Engineer: The target is ribosomal RNA small subunit methyltransferase G from Anaeromyxobacter, possibly just one domain of it. Its sequence is: MEPAFHAALSRGLAALALPVAPEALPRLERFADRLLAWNRKVNLTTITDPAEVAEKHLVDSLLLLPLLDEVRTLLDLGSGAGLPGVPLACARPALEVTCCDSVAKKVAFVKAVAAELDLPVRAFAVRAEGDPEGEKLPRADAVVSRALSDPERWVPLGVRYLAPGGTLFAMLGREADEARLAAIGAASGLALVDVSRFELPLSRSARAIARWRAR

The starting design is a 94-residue minibinder: MDPKLKYLYERVKKGLPDAYVHVAGMVVFIKFNEKSSFAIILLIEDNKINMYWVARIGGILHHYKITFPYSDKGIDEVIEVSRKVLEEERRRQQ

What site does it cover?

Analyst: Nothing here is measured in a lab: both the structures and the effects come from computer predictions. The binder lays its strands across a target helix bearing Arg11, Ala14 and Ala15, and the following loop from Ala17 to Ala21. It also reaches the target's Pro66 and Asp69, and a strand carrying Asp194, Ser196 and Phe198. Each variant is compared with the working design, meaning the best so far.

Engineer: How would you classify V27K: affinity-enhancing, affinity-reducing or neutral?

Analyst: Strongly affinity-reducing, by prediction. Binder Val27, on the second strand, only grazes the target's Ser10 and Ala14. With lysine, no reliable complex emerges, perhaps because a long, charged chain fits poorly so near the helix. Valine stays.

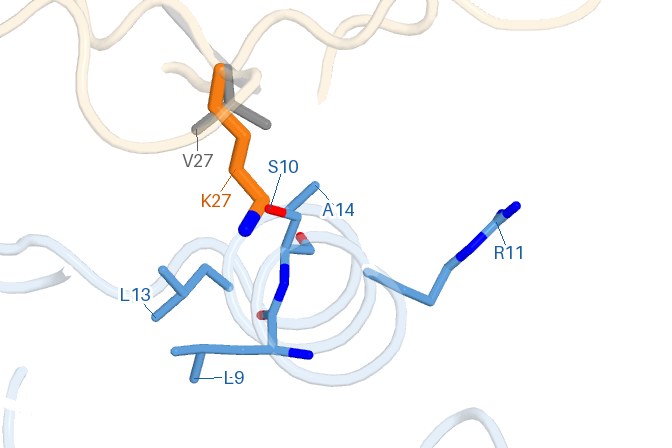
V27K is overlaid on the earlier pose, with the old side chain gray, the new one orange, and target residues including Ser10 and Ala14 blue. Each close-up shows one of several predicted models, with close polar atoms joined by dashes; the text goes by what most predictions agree on, which may be fewer bonds.

Engineer: How would H22L change engagement with the target?

Analyst: It is predicted to weaken engagement greatly. Binder His22, on the first strand, hydrogen-bonds to the backbone of target Val20 and rests against Pro22. Leucine's side chain cannot make that bond, which may be why the variant has no dependable placement. Histidine is kept.

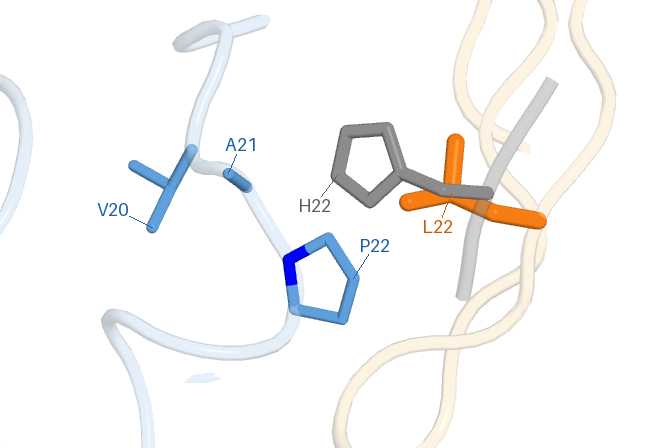
H22L is shown with target Val20, Ala21 and Pro22.

Engineer: Does R56W reduce affinity?

Analyst: Yes, predicted affinity falls sharply. Binder Arg56, on the fourth strand, forms a salt bridge with target Asp194 and a hydrogen bond to the Pro66 backbone, despite the like charge of target Arg211 nearby. Tryptophan leaves the binding arrangement uncertain, plausibly because the charge pairing is gone. Arginine remains.

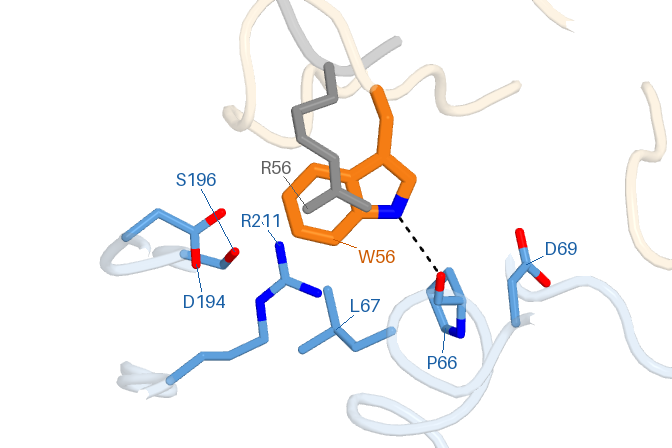
R56W is shown among target residues including Pro66, Asp194 and Arg211.

Engineer: Which affinity class does W53F fall into?

Analyst: It is computed to be strongly affinity-reducing, so it is dropped. Binder Trp53, on the fourth strand, hardly reaches target Ala17, yet the phenylalanine variant cannot be placed with confidence. So faint a contact doesn't explain the loss; the larger ring may support the binder's own fold.

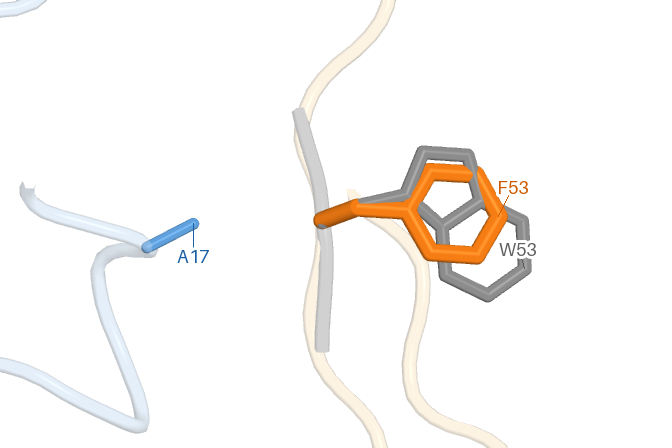
W53F is overlaid on the earlier pose beside target Ala17.

Engineer: What does F29V do to engagement?

Analyst: It strengthens predicted engagement, and F29V enters the working design. Binder Phe29, on the second strand, lies against target Val20, whereas valine just brushes Pro19. Binder Ala24 also loses contact with target Leu25, and binder Lys31 loses its hydrogen bond to the target's Val20 backbone. Those losses don't explain a gain, though a smaller side chain may let the sheet settle differently against the loop.

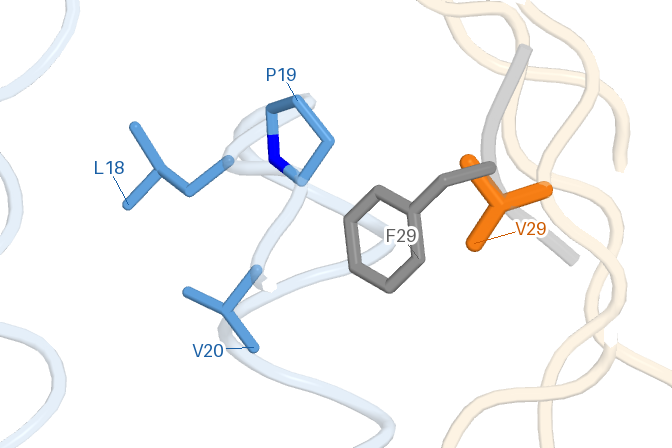
F29V is shown with target Leu18, Pro19 and Val20.

Engineer: Does A24S lower affinity?

Analyst: Yes, modelled affinity drops steeply. In the working design, binder Ala24 on the first strand sits against target Pro22. Serine gives no trustworthy complex, possibly because its hydroxyl must shed water beside a nonpolar ring that offers no hydrogen bond in return. Alanine stays.

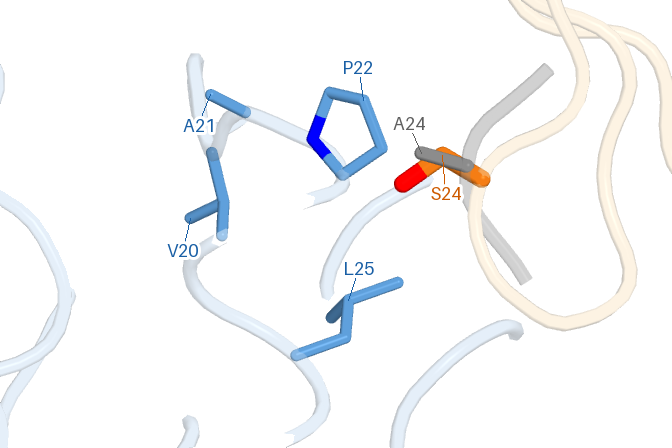
A24S is shown with target Val20, Ala21, Pro22 and Leu25.

Engineer: Is V54K affinity-enhancing, affinity-reducing or neutral?

Analyst: Strongly affinity-reducing in this prediction, so the working design is unchanged. Binder Val54, on the fourth strand, makes a nonpolar contact with target Ala17. The lysine variant has no clear position on the target, suggesting that the present surroundings don't accommodate the longer, charged chain.

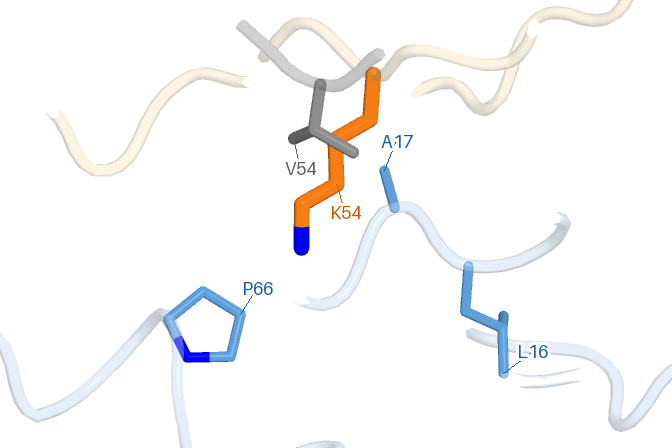
V54K is shown with target Leu16, Ala17 and Pro66.

Engineer: How would L43M affect engagement?

Analyst: It is expected to weaken engagement. Binder Leu43, on the third strand, rests on target Arg11 and Ala14. Methionine keeps both contacts, and binder His22 gains one with target Ala21, so the contacts don't account for the decline. Branched leucine may fit the helix better than flexible methionine, and it is retained.

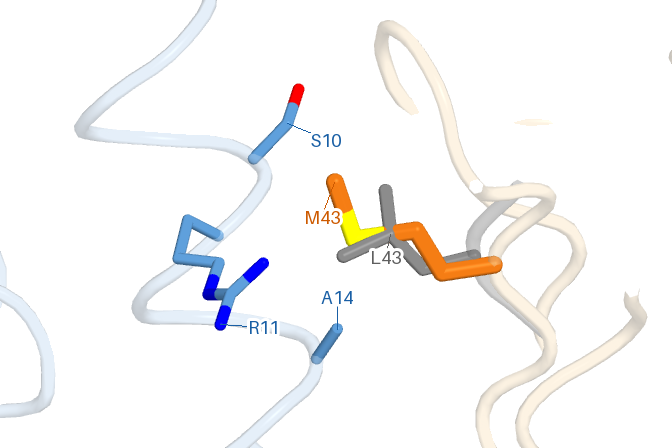
L43M is shown with target Ser10, Arg11 and Ala14.

Engineer: Does A39I reduce affinity for the target?

Analyst: Yes, computed affinity decreases greatly. Binder Ala39 sits in a loop, against target Pro19. With isoleucine the complex is uncertain. A likely reading is that this close approach has room for a methyl group but not a bulky, branched chain. Alanine is kept.

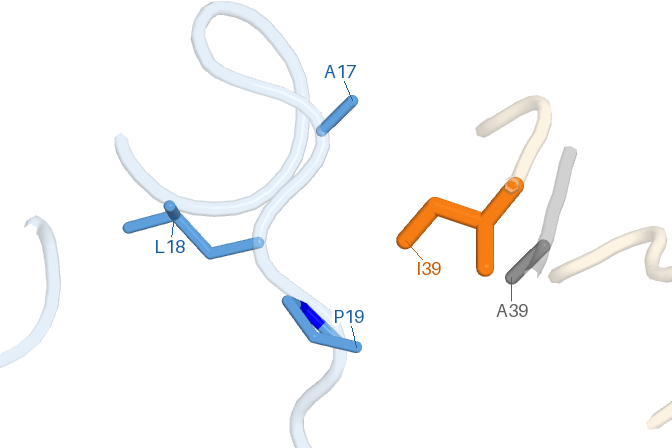
A39I is shown with target Ala17, Leu18 and Pro19.

Engineer: How would you classify L61F?

Analyst: As strongly affinity-reducing, going by the prediction. Binder Leu61, on the fifth strand, currently contacts target Ser196. Phenylalanine is hydrophobic too, but yields no convincing placement, so its broad, rigid ring may be a poor shape for this spot. Leucine remains.

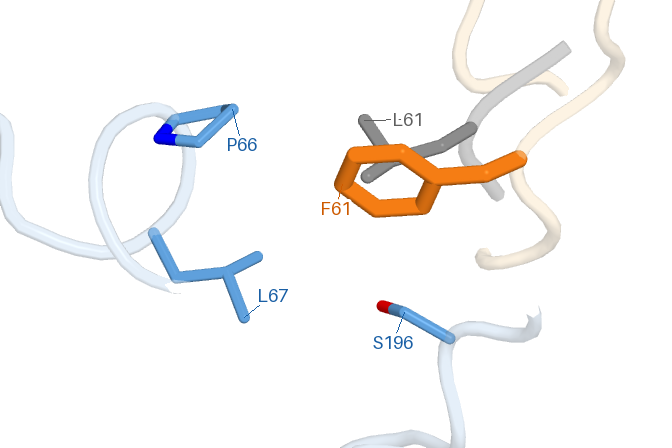
L61F is shown with target Pro66, Leu67 and Ser196.

Engineer: What happens to engagement with L43W?

Analyst: Predicted engagement becomes far weaker, and leucine again stays. Where binder Leu43 fits against target Arg11 and Ala14, tryptophan leaves no reliable arrangement to inspect. Taken with methionine, this suggests that hydrophobicity alone is insufficient here, and that leucine's size and shape matter.

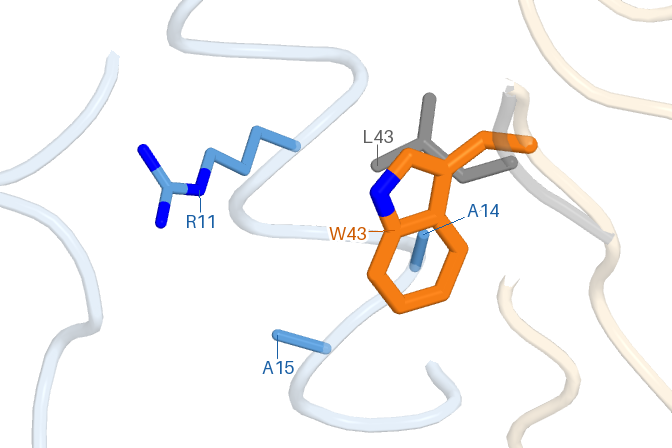
L43W is overlaid on the earlier pose with target Arg11, Ala14 and Ala15.

Engineer: Does R56L lower affinity?

Analyst: Yes, by a large predicted margin. Leucine removes binder Arg56's possible repulsion with target Arg211, but also its salt bridge to target Asp194, and the binder's placement becomes doubtful. Since tryptophan fares similarly, the bridge probably outweighs the repulsion. Arginine is retained.

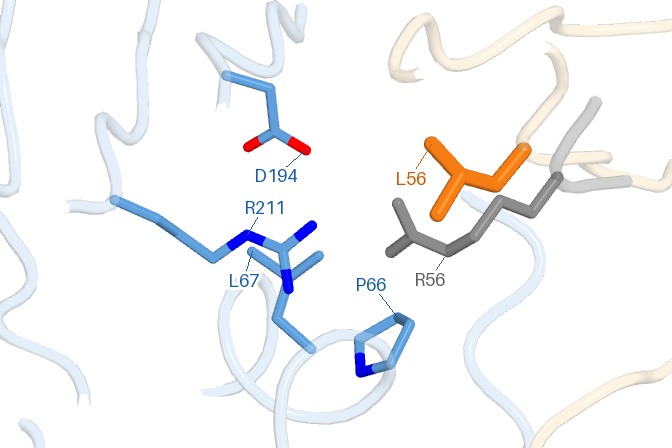
R56L is shown with target Pro66, Leu67, Asp194 and Arg211.

Engineer: Which class does I41A belong in?

Analyst: Strongly affinity-enhancing, as modelled, so it joins F29V in the working design. Binder Ile41, on the third strand, touches target Ala14, Ala17 and Leu18; alanine keeps only Ala14. Meanwhile binder Val27 now rests against target Ser10 and Ala14, and binder Val54 eases away from target Ala17. The inference is that isoleucine props the surfaces apart, and trimming it lets the sheet seat better on the helix.

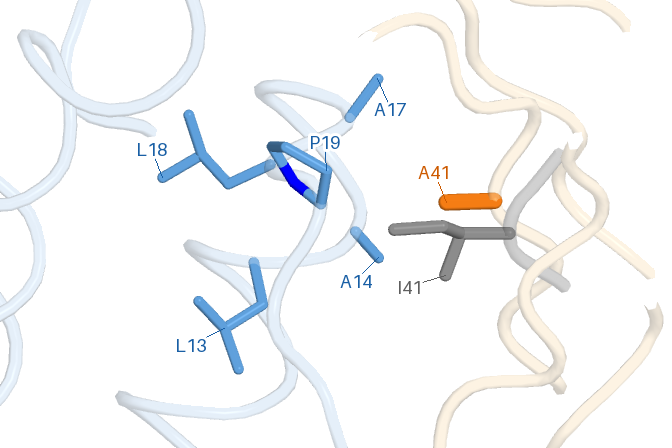
I41A is shown among target residues including Ala14, Ala17 and Leu18.

Engineer: How would Y52V change engagement?

Analyst: It weakens computed engagement severely. Binder Tyr52, on the fourth strand, covers target Ala14 and Ala15. Valine produces no dependable complex. Alanines project very little from a helix, so reaching them from here may take a large side chain. Tyrosine stays.

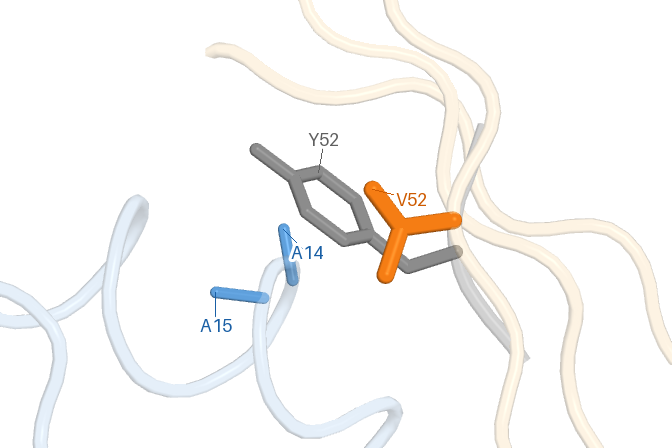
Y52V is shown with target Ala14 and Ala15.

Engineer: Does L61I reduce affinity?

Analyst: Yes, predicted affinity is far lower. Binder Leu61 now lies against both Ser196 and Phe198 of the target, while isoleucine keeps only Ser196. Branching nearer the backbone seems to cost the contact with the aromatic ring. As with phenylalanine, shape appears decisive, and leucine is kept.

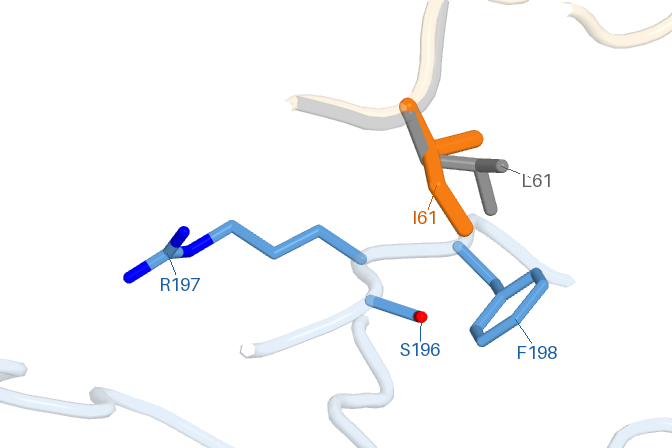
L61I is shown with target Ser196, Arg197 and Phe198.

Engineer: How would you classify V54K on the current working design?

Analyst: Affinity-enhancing, by prediction, and it is carried forward with F29V/I41A. Binder Val54 now only skims target Leu16 and Ala17. Lysine hydrogen-bonds to the backbone of both and lies against target Phe198. Its amine suits the exposed carbonyls at a helix end, while its carbon chain can rest on a ring. The same change is predicted to be very harmful with binder Ile41 present, and I41A is the only difference, so the altered seating probably makes room for lysine.

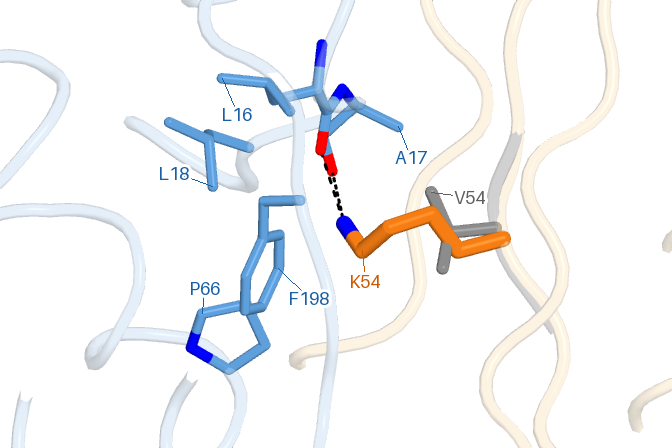
V54K is shown among target residues including Leu16, Ala17 and Phe198.

Engineer: What does S36A do to engagement?

Analyst: It leaves modelled engagement about the same. Binder Ser36 is in a loop, in glancing contact with target Pro19, and alanine sits likewise. The hydroxyl appears to contribute little. With no clear gain, serine remains.

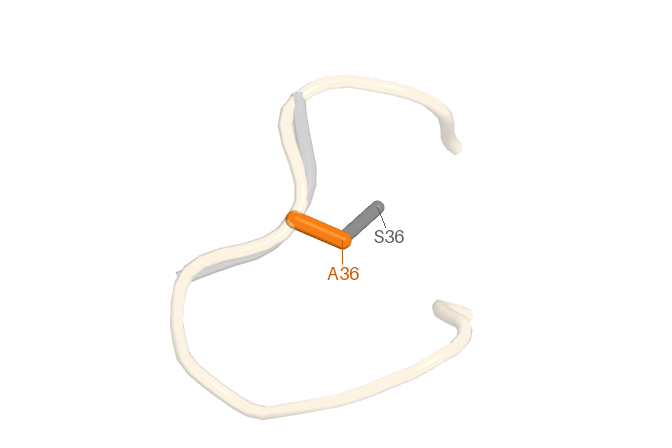
S36A is shown with no target residue close enough to draw.

Engineer: Does H22Y lower affinity?

Analyst: No, predicted affinity seems steady. Tyrosine preserves binder His22's hydrogen bond to the target's Val20 backbone and its contact with Pro22, while also leaning on Val20 and Ala21. Set beside leucine, this suggests that a ring able to hydrogen-bond matters more than extra contact. Histidine stays.

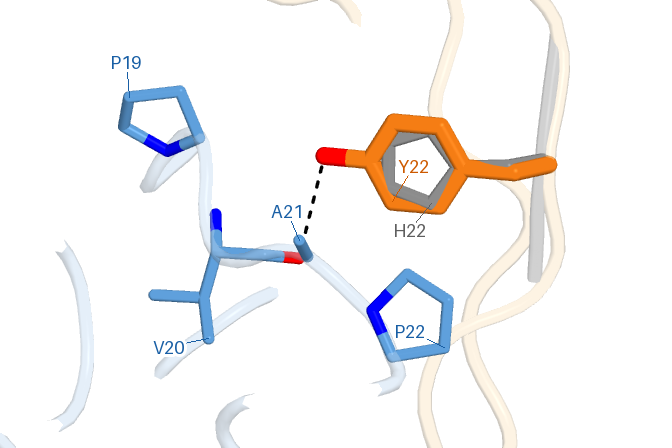
H22Y is shown with target Pro19, Val20, Ala21 and Pro22.

Engineer: Which design is best overall?

Analyst: F29V/I41A/V54K, which has a confidently modelled interface and is predicted to engage far better than the start. Its sequence is: MDPKLKYLYERVKKGLPDAYVHVAGMVVVIKFNEKSSFAIALLIEDNKINMYWKARIGGILHHYKITFPYSDKGIDEVIEVSRKVLEEERRRQQ

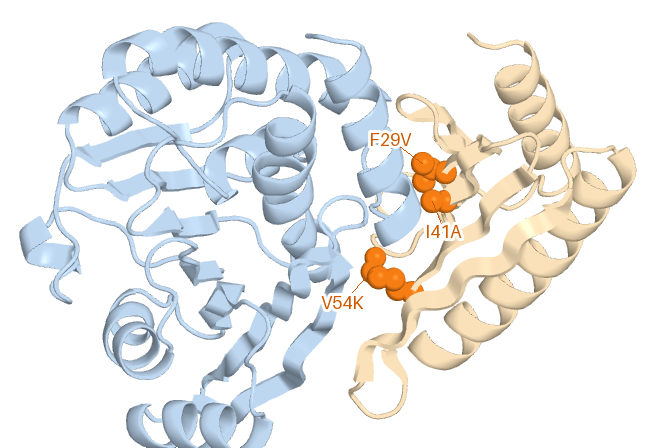
The whole final complex is shown with the target pale blue, the binder pale orange, and the side chains changed by F29V/I41A/V54K as orange spheres.

Engineer: What does this target want from a binder?

Analyst: The predictions favor a sheet fitted closely to the target's alanine-rich helix and the loop after it. On the binder, that means small Ala41 over the helix, flanked by Val27, Leu43 and the larger Tyr52. They favor valine over phenylalanine at binder position 29, and alanines at 24 and 39 near the target's prolines. Binder Leu61 and His63 cover target Phi198.

The favored polar groups have specific partners. Binder position 22 takes histidine or tyrosine to bond with the target's Val20 backbone, and binder Arg56 pairs with target Asp194. Binder Lys54 reaches the backbone of target Leu16 and Ala17, but helps only with Ala41 in place. Binder Glu45 also pairs with target Arg11, and binder Ser37 with target Asp69, though no variant tests them or His63.

The predictions argue against lysine at binder position 27, serine at 24, leucine at 22, added bulk at 39, and hydrophobic replacements for Arg56. They also disfavor shrinking binder Tyr52 or Trp53, and even conservative substitutes for Leu43 and Leu61. Overall, they reward how well the surfaces fit together more than how much any one side chain touches.